# Fitting a helical minibinder to the loops of barstar

The surface this binder covers is made largely of loops: a central one carrying aromatic side chains, a C-terminal one presenting proline and valine, and an acidic helix end to one side. It belongs to barstar (barnase inhibitor) from an unclassified Rathayibacter.

Target sequence: MNIAPYTGRPWLFDIEAGDLHLANLIDVTETDGGLIELHASGMRTVEQLWDCYGRALEFPWMVENWPSFAEQMRDLSWYQAFSFLILIRGSGELLADDPGERETFRRISSIIGQAWENSPVRSYSFTTVLLER

Starting minibinder, 73 residues: SKEKVARYREELENSSKKALKNLSPENQAKILASADKVKEVVQAAEASDDPEAYINKIFQLMNELYDLAESLQ

Backbone model:
């Protein structure tokens, strides 16, 4: 099962539905417990995004800034999974009420994926995918 | 969930290879002992009619392996 295109740099991808490599990644991460499907309509502000991720990934503390968000995302030791795909549907709405935060979200998502790739002990993949639909 | 157990076995093998790099023989033995604990539970899950009953324990022991490996870096 070939997931190599999406388990490396930049760890954040804009992908169209029907991509075969995405389908494989969905299958693997569903088996590993780390398939997290989110809807951008519920993440129009940065606070909504942090809350949505926190509910889906069961953050043990409230997140109120990007550094704390990144810290939680680099840990996830409380979440029973080991390969992660954050699949965000309706991506045109993502941070639509906070558009200035969009670049930061993309950069932070890449940093998170890089941190998991660089782990000296874990072999997890961590990928964020934005789907228009 | 035989598929999830098989994925944990693969993760264990890959993480063990990573964790053993650049360690003294004494610390490698610690990693291997911790990995063997995970492997025993994985094997029990593979042989079981109810592999889902073992998933929480496998996860717990994998985290212990990760914590040990990070402490030795």
């Amino acid at each position: 099962m070939n997931i190599a295109p999406y388990t490396g740099r930049p760890w954040l991808f804009d992908i169209e539905a029907g991509d075969l490599h995405l389908a494989n990644l969905i299958d693997v991460t569903e088996t590993d417990g780390g398939l997290i499907e989110l809807h951008a309509s519920g993440m129009r502000t940065v606070e909504q995004l942090w809350d949505c991720y926190g509910r889906a990934l069961e953050f043990p503390w409230m997140v109120e800034n990007w550094p704390s968000f990144a810290e939680q995302m680099r840990d996830l030791s409380w979440y029973q999974a080991f390969s992660f795909l954050i699949l965000i549907r309706g991506s045109g709405e993502l941070l639509a009420d906070d558009p200035g935060e969009r670049e930061t979200f993309r950069r932070i998502s890449s940093i998170i994926g890089q941190a998991w790739e660089n782990s000296p002990v874990r072999s997890y993949s961590f990928t964020t995918v934005l789907l228009e639909r | 969930s035989k598929e999830k157990v098989a994925r944990y076995r693969e993760e264990l093998e890959n993480s063990s290879k990573k964790a053993l790099k650049n360690l003294s023989p004494e610390n490698q033995a610690k990693i291997l002992a911790s990995a063997d604990k995970v492997k025993e539970v994985v094997q029990a899950a593979e042989a079981s009619d109810d592999p889902e009953a073992y998933i929480n324990k496998i996860f717990q022991l994998m985290n212990e392996l990760y914590d040990l490996a990070e402490s030795l870096q």

Binder helix 1 runs from target T31 and D32, past F82, to the loop spanning S119 to Y124. Binder helix 3 crosses target S77 to Q80 and also reaches V121. All structures and binding changes here come from computational prediction, not laboratory measurement. Each variant is made from, and compared with, the best design so far, called the incumbent.

## The central and C-terminal loops

Against the target, the M62R variant is predicted to perform far better than the starting design. On binder helix 3, methionine makes no lasting target contact, whereas arginine hydrogen-bonds to the backbone of target S77 and A81 and lies against F82. Its long side chain, tipped with hydrogen-bond donors, probably suits the loop's exposed carbonyls. The variant becomes the incumbent.

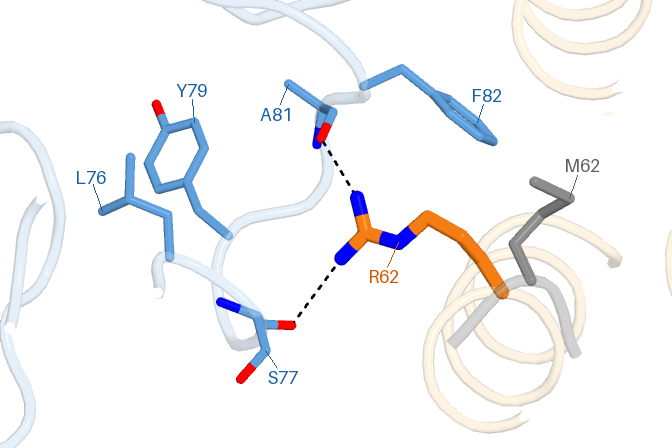
M62R beside target S77, A81 and F82, with the old side chain gray, the new one orange and target residues blue. These views use one predicted model apiece and draw its polar contacts as dashes; the text goes by what most predictions agree on, which may be fewer bonds.

According to the prediction, the A6E+S15I+F59K variant binds far worse than the incumbent. It cannot be placed reliably, so only the old contacts offer clues. Binder A6 has no stable partner, but S15 hydrogen-bonds to target V121 and S123, and binder F59 rests on target Q80, A81 and F82. Losing a small hydroxyl group or trading a ring for a charge could each be costly.

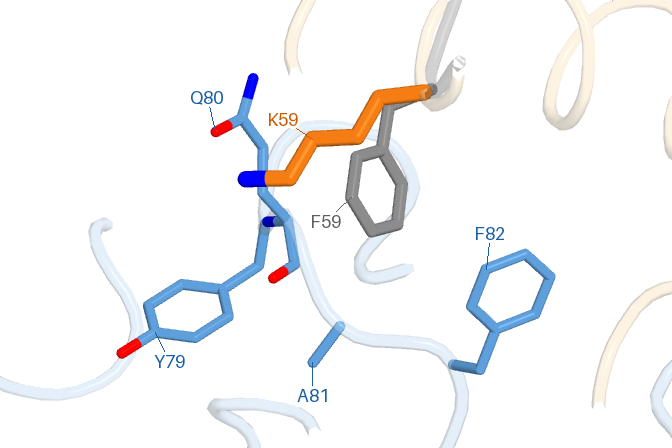
F59K laid onto the incumbent's pose, near target Q80, A81 and F82.

R7W+S15N+K18L+Q73L is predicted to make the binder far worse at holding the target, and leaves its placement uncertain. In the incumbent, binder K18 hydrogen-bonds to the backbone of target W116, E117, S119 and R122, which a leucine side chain cannot do. That is a plausible cause, although the other mutations also alter residues touching the target, near D32, V121 and P120.

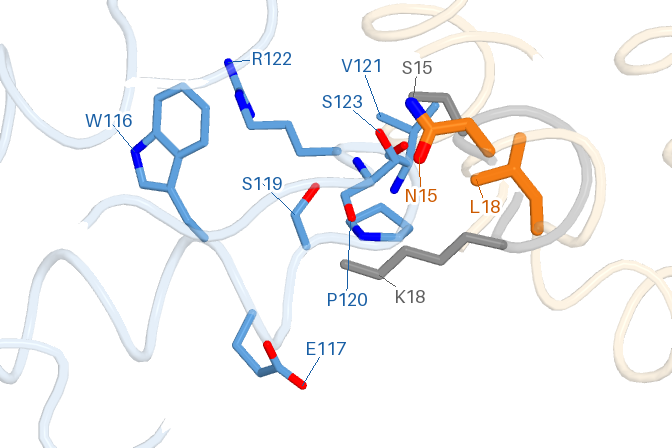
K18L and S15N laid onto the incumbent's pose, near target W116, E117 and S119 to S123.

## The acidic edge and the neighboring loops

With Y8W, predicted complex formation shows no real difference. Both rings on binder helix 1 touch target D32 and F82 and hydrogen-bond to the D32 backbone. Tryptophan adds a bond to that aspartate's side chain, a reminder that an extra contact need not bring a gain. The incumbent stays.

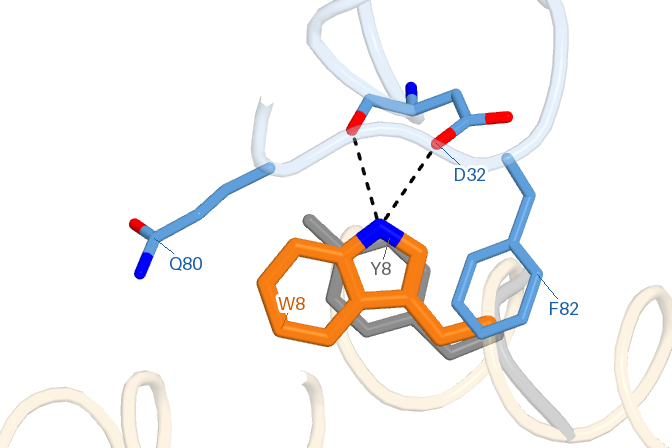
Y8W beside target D32, Q80 and F82.

After K4T+S15A+F59Y+A69P, modelled binding deteriorates sharply, and no dependable complex emerges. Binder A69 sits in helix 3 against target V121, and proline there may distort the helix. The binder also loses the S15 hydroxyl, gains one at position 59 and shortens the peripheral K4, so proline cannot be singled out.

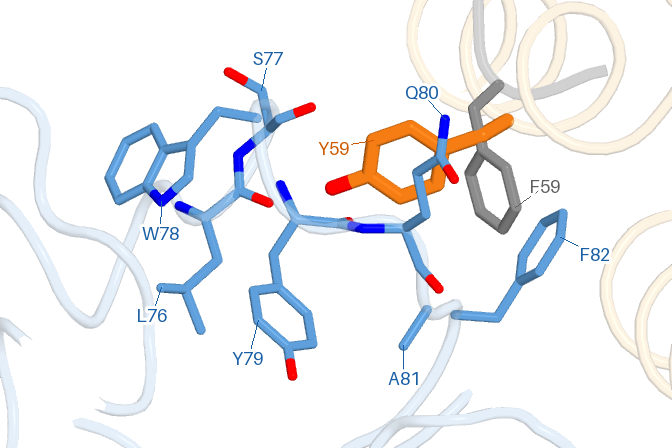
F59Y laid onto the incumbent's pose, near target L76 to F82.

The predicted affinity of E3A+K39L+Q43K+R62M comes out far behind the incumbent's. Binder position 3 only grazes target T31 either way, and positions 39 and 43 on helix 2 stay out of contact. Restoring methionine removes the bonds to the backbone of target S77 and A81, which makes that reversal the likeliest cause.

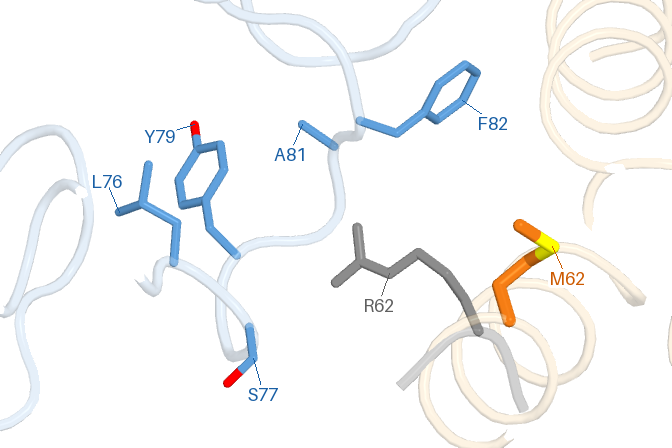
R62M beside target S77, A81 and F82.

The E3A+Y8W+V42I variant is predicted to perform better than the incumbent. Binder W8 again bonds to both backbone and side chain of target D32, A3 just brushes target T31, and I42 on binder helix 2 has no stable target contact. Nearby, binder K4 gains a bond to the target T31 backbone. Since Y8W alone is neutral, the benefit presumably involves its companions or the combination. All three are carried forward.

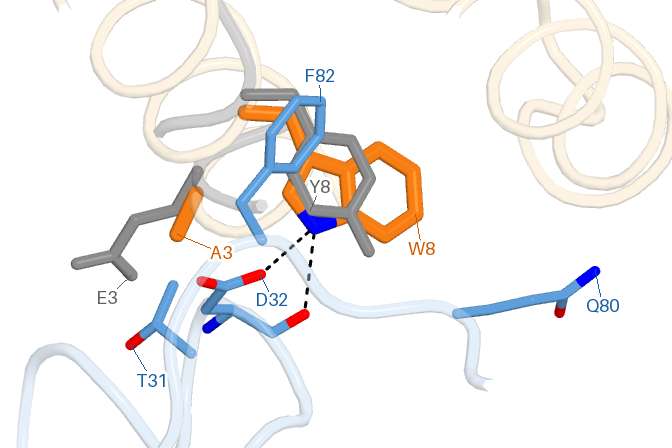
Y8W and E3A beside target T31, D32 and F82.

By the prediction, R7L+K18Y+R62L binds far worse than the new incumbent, with no trustworthy arrangement on the target. Binder R7 had lain against target V28, T31 and D32, while binder K18 and R62 bonded to the backbone of both loops. Replacing these flexible, positive side chains with uncharged ones probably weakens several attachments at once.

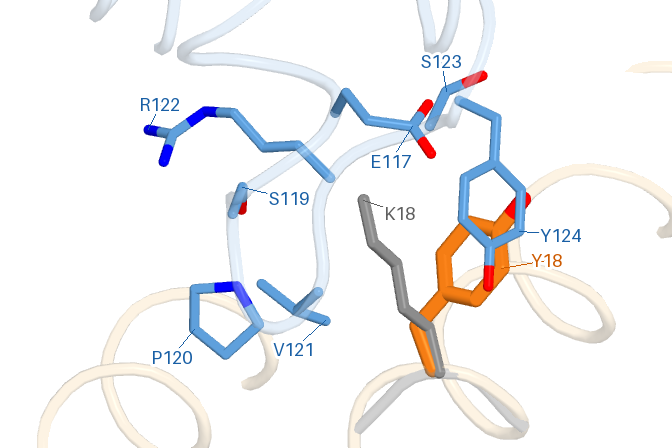
K18Y laid onto the incumbent's pose, near target E117 and S119 to Y124.

I55L+R62Y+N63T is expected to make the binder far worse at holding the target. All three sit on binder helix 3. Tyrosine keeps the contact with target F82 but lacks arginine's backbone bonds, threonine loses the bond to target S77, and leucine only skims target Q80. Covering the central loop seems a poor substitute for hydrogen-bonding to it.

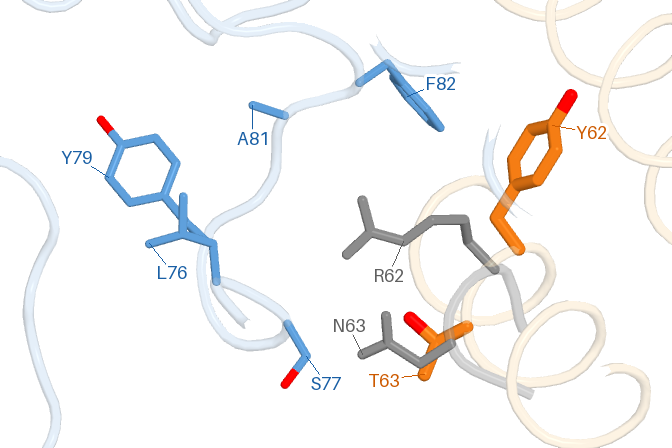
R62Y and N63T beside target S77, A81 and F82.

## Around target P120 and along binder helix 1

For E10Q+K39L+I55Y+Q73W, the computed consequence for complex formation is a gain. At the binder's C-terminus, tryptophan replaces glutamine against target P120, and aromatic faces often pair well with proline rings. Binder positions 10 and 39 remain without stable target contacts, and Y55 touches target Q80 less than isoleucine did. The tryptophan is an attractive explanation but is not tested alone. All four mutations enter the incumbent.

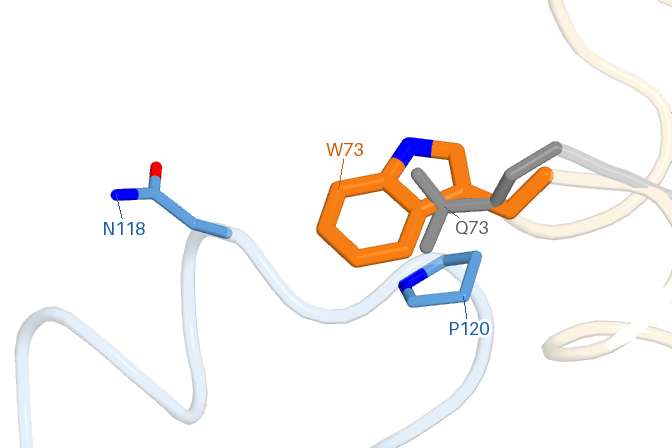
Q73W beside target N118 and P120.

Predicted binding deteriorates greatly after R7I+E11V+A19Y+W73I. Binder I7 no longer reaches target V28, while binder V11 and I73 keep contact with target F82 and P120, respectively. Position 19 loses its backbone-to-backbone bond with target P120, and binder K18 loses bonds to target W116 and S119, so the bulky tyrosine may be displacing this loop. Removing the like-charge pairing of binder E11 with target D32 does not rescue the variant.

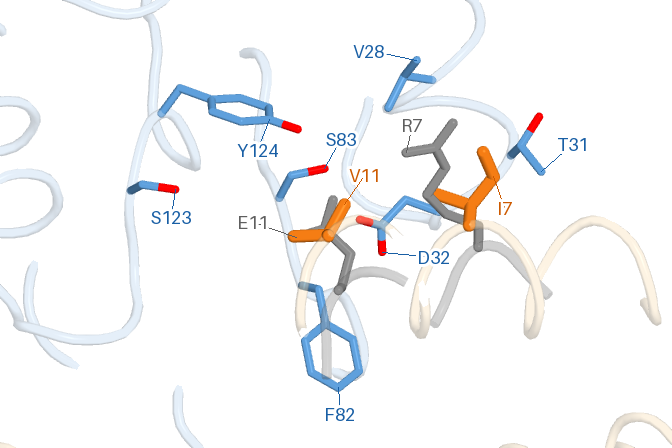
E11V and R7I beside target V28, T31, D32 and F82.

Set against the incumbent, K4H+K18T+Y55L+R62F falls far behind in predicted affinity, and its position on the target is unresolved. Threonine is probably too short to reproduce the backbone bonds of binder K18, and phenylalanine has no donors to replace those of R62. The bond from binder K4 to target T31 is also at risk, whereas binder Y55 has little contact to lose.

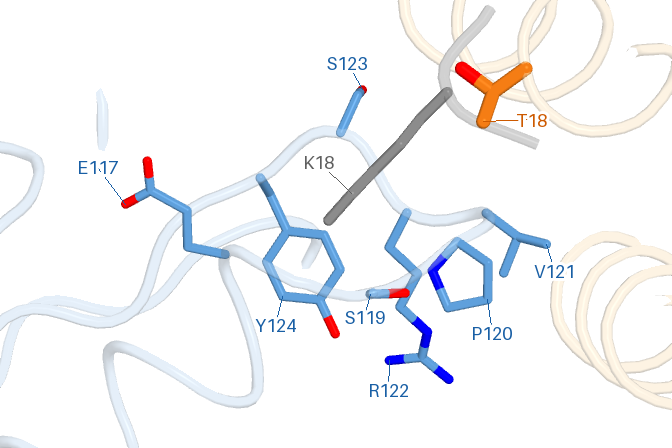
K18T laid onto the incumbent's pose, near target E117 and S119 to Y124.

## Binder helix 3, from target Q80 to R122

The L12F+Y55T+F59Y+E70D variant performs far worse than the incumbent in the prediction. The shorter binder D70 loses the salt bridge that E70 makes with target R122. Binder Y59 keeps phenylalanine's contacts with target Q80 to F82, and binder positions 12 and 55 have little target contact before or after. The missing bridge may contribute, as may the loss of helix 1 bonds to the backbone of target T31 and D32.

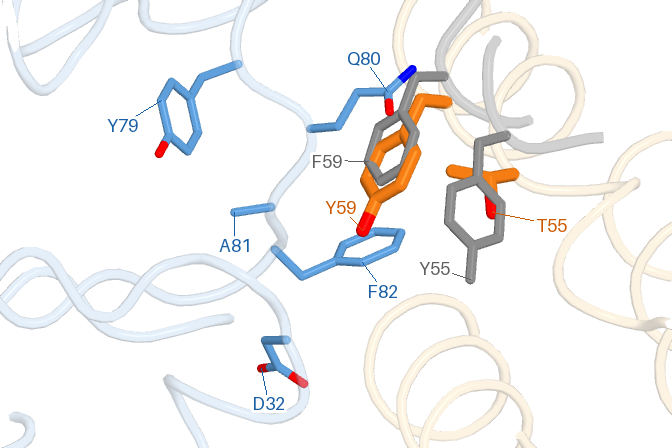
F59Y and Y55T beside target Y79, Q80, A81 and F82.

According to the prediction, K18R+N63D+Y66W binds far worse than the incumbent. The contacts explain this only in part: binder R18 retains lysine's backbone bonds and adds target S123, and binder W66 adds contact with target W116. However, arginine gives up contact with target P120 and V121, and binder D63 loses the bond to the target S77 backbone, plausibly because aspartate lacks asparagine's donor group.

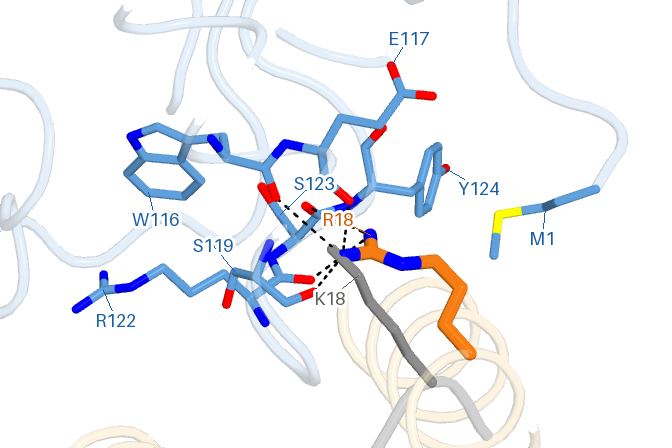
K18R beside target W116, E117, S119 and R122 to Y124.

R62H is predicted to leave the binder far worse at holding the target. Histidine still touches target F82, but the bonds to the S77 and A81 backbone disappear, along with some helix 1 contacts at target T31 and D32. This single mutation isolates binder position 62 and suggests that arginine's reach and hydrogen bonding matter more than simply filling the space.

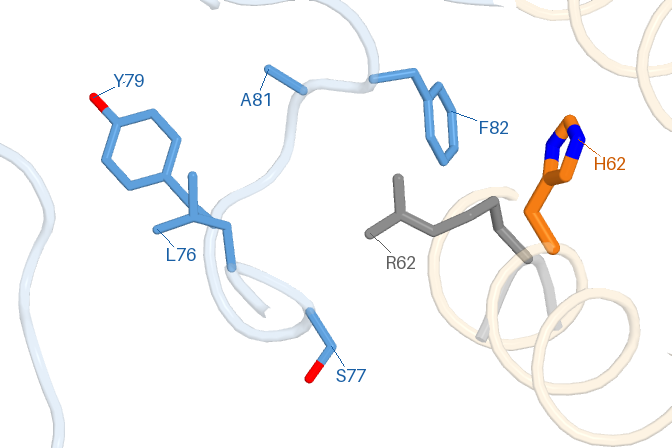
R62H beside target S77, A81 and F82.

## Target F82 and the rim of the interface

W8Y+L20V+Y55I+N56D brings a loss in predicted complex formation. Binder Y8 remains against target D32 and F82 but here makes no hydrogen bond to D32. Binder D56 keeps the bond to target Q80, and contacts at binder positions 20 and 55 stay minimal. Tryptophan may matter in this setting, though its earlier neutral result argues against blaming W8Y alone.

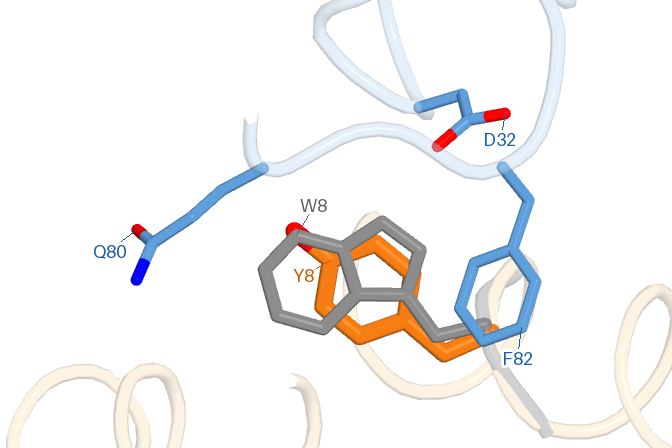
W8Y beside target D32, Q80 and F82.

After E11P+F59M+R62L+E70N, computed binding deteriorates steeply, with no credible complex to inspect. Proline may disrupt binder helix 1, and methionine removes the ring lying on target Q80 to F82. Leucine cannot make arginine's backbone bonds, nor can asparagine form a salt bridge with target R122. Any of these could contribute.

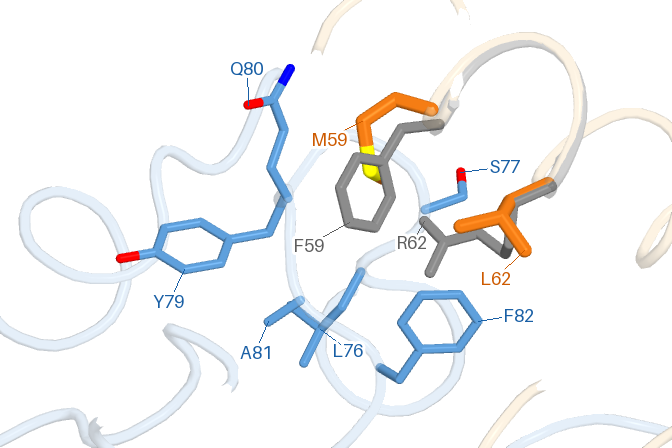
F59M and R62L laid onto the incumbent's pose, near target S77 and Y79 to F82.

The expected affinity of A3K+R7F+K21L+E70S comes out far behind the incumbent's. Binder K3 sits more closely against target T31, and F7 preserves arginine's contacts with target V28, T31 and D32. However, binder L21 loses a hydrogen bond to target Y124, and binder S70 loses the salt bridge to target R122. These polar links may be worth more than the added packing.

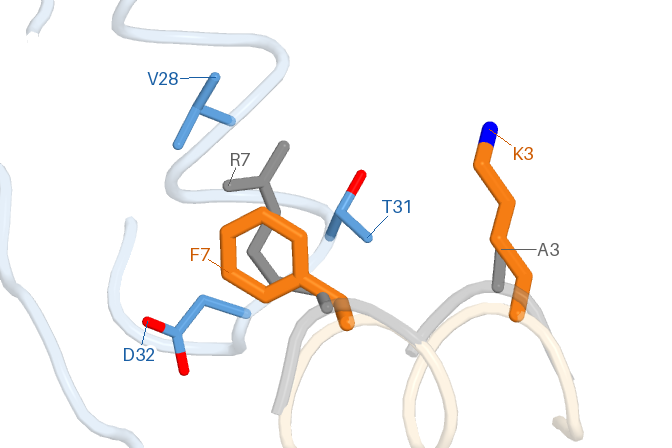
R7F and A3K beside target V28, T31 and D32.

## The whole interface

The best design overall is the starting binder with E3A+Y8W+E10Q+K39L+V42I+I55Y+M62R+Q73W. It is predicted to bind far better than the start, through a confidently modelled interface.

Final sequence: SKAKVARWRQELENSSKKALKNLSPENQAKILASADKVLEVIQAAEASDDPEAYYNKIFQLRNELYDLAESLW

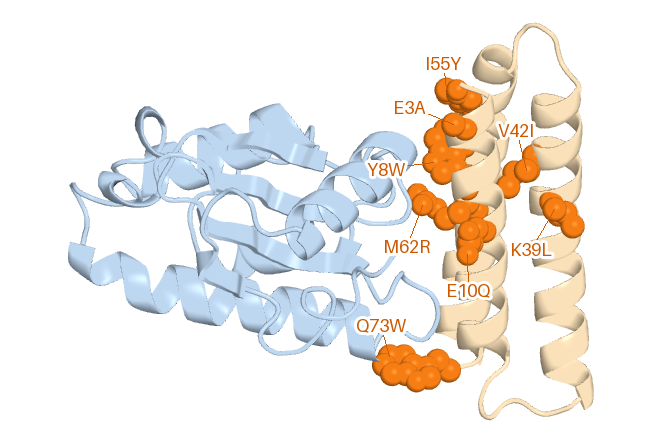
The final complex, with the target pale blue, the binder pale orange and side chains that differ from the start as orange spheres.

The predictions favor a binder that offers hydrogen-bond donors to this target's exposed backbone. The clearest case is arginine at binder position 62, reaching target S77 and A81. Evidence from combined mutations also supports lysine at binder 18 for the C-terminal loop and asparagine at 63 for target S77.

Around these, the favored design places aromatic rings: binder W8 against target D32 and F82, F59 against target Q80 to F82, Y66 against target V121 and R122, and W73 against target P120. It keeps binder S15 and A19 small beside the C-terminal loop and R7 long at the acidic edge, and it pairs binder K21 and E70 with target Y124 and R122. The separate contributions of these residues remain uncertain.

The predictions argue most firmly against replacing binder R62 with a side chain that merely fills its space. They also disfavor combinations that replace K18, crowd positions 15 or 19, shorten E70 or put proline into the binder's contacting helices.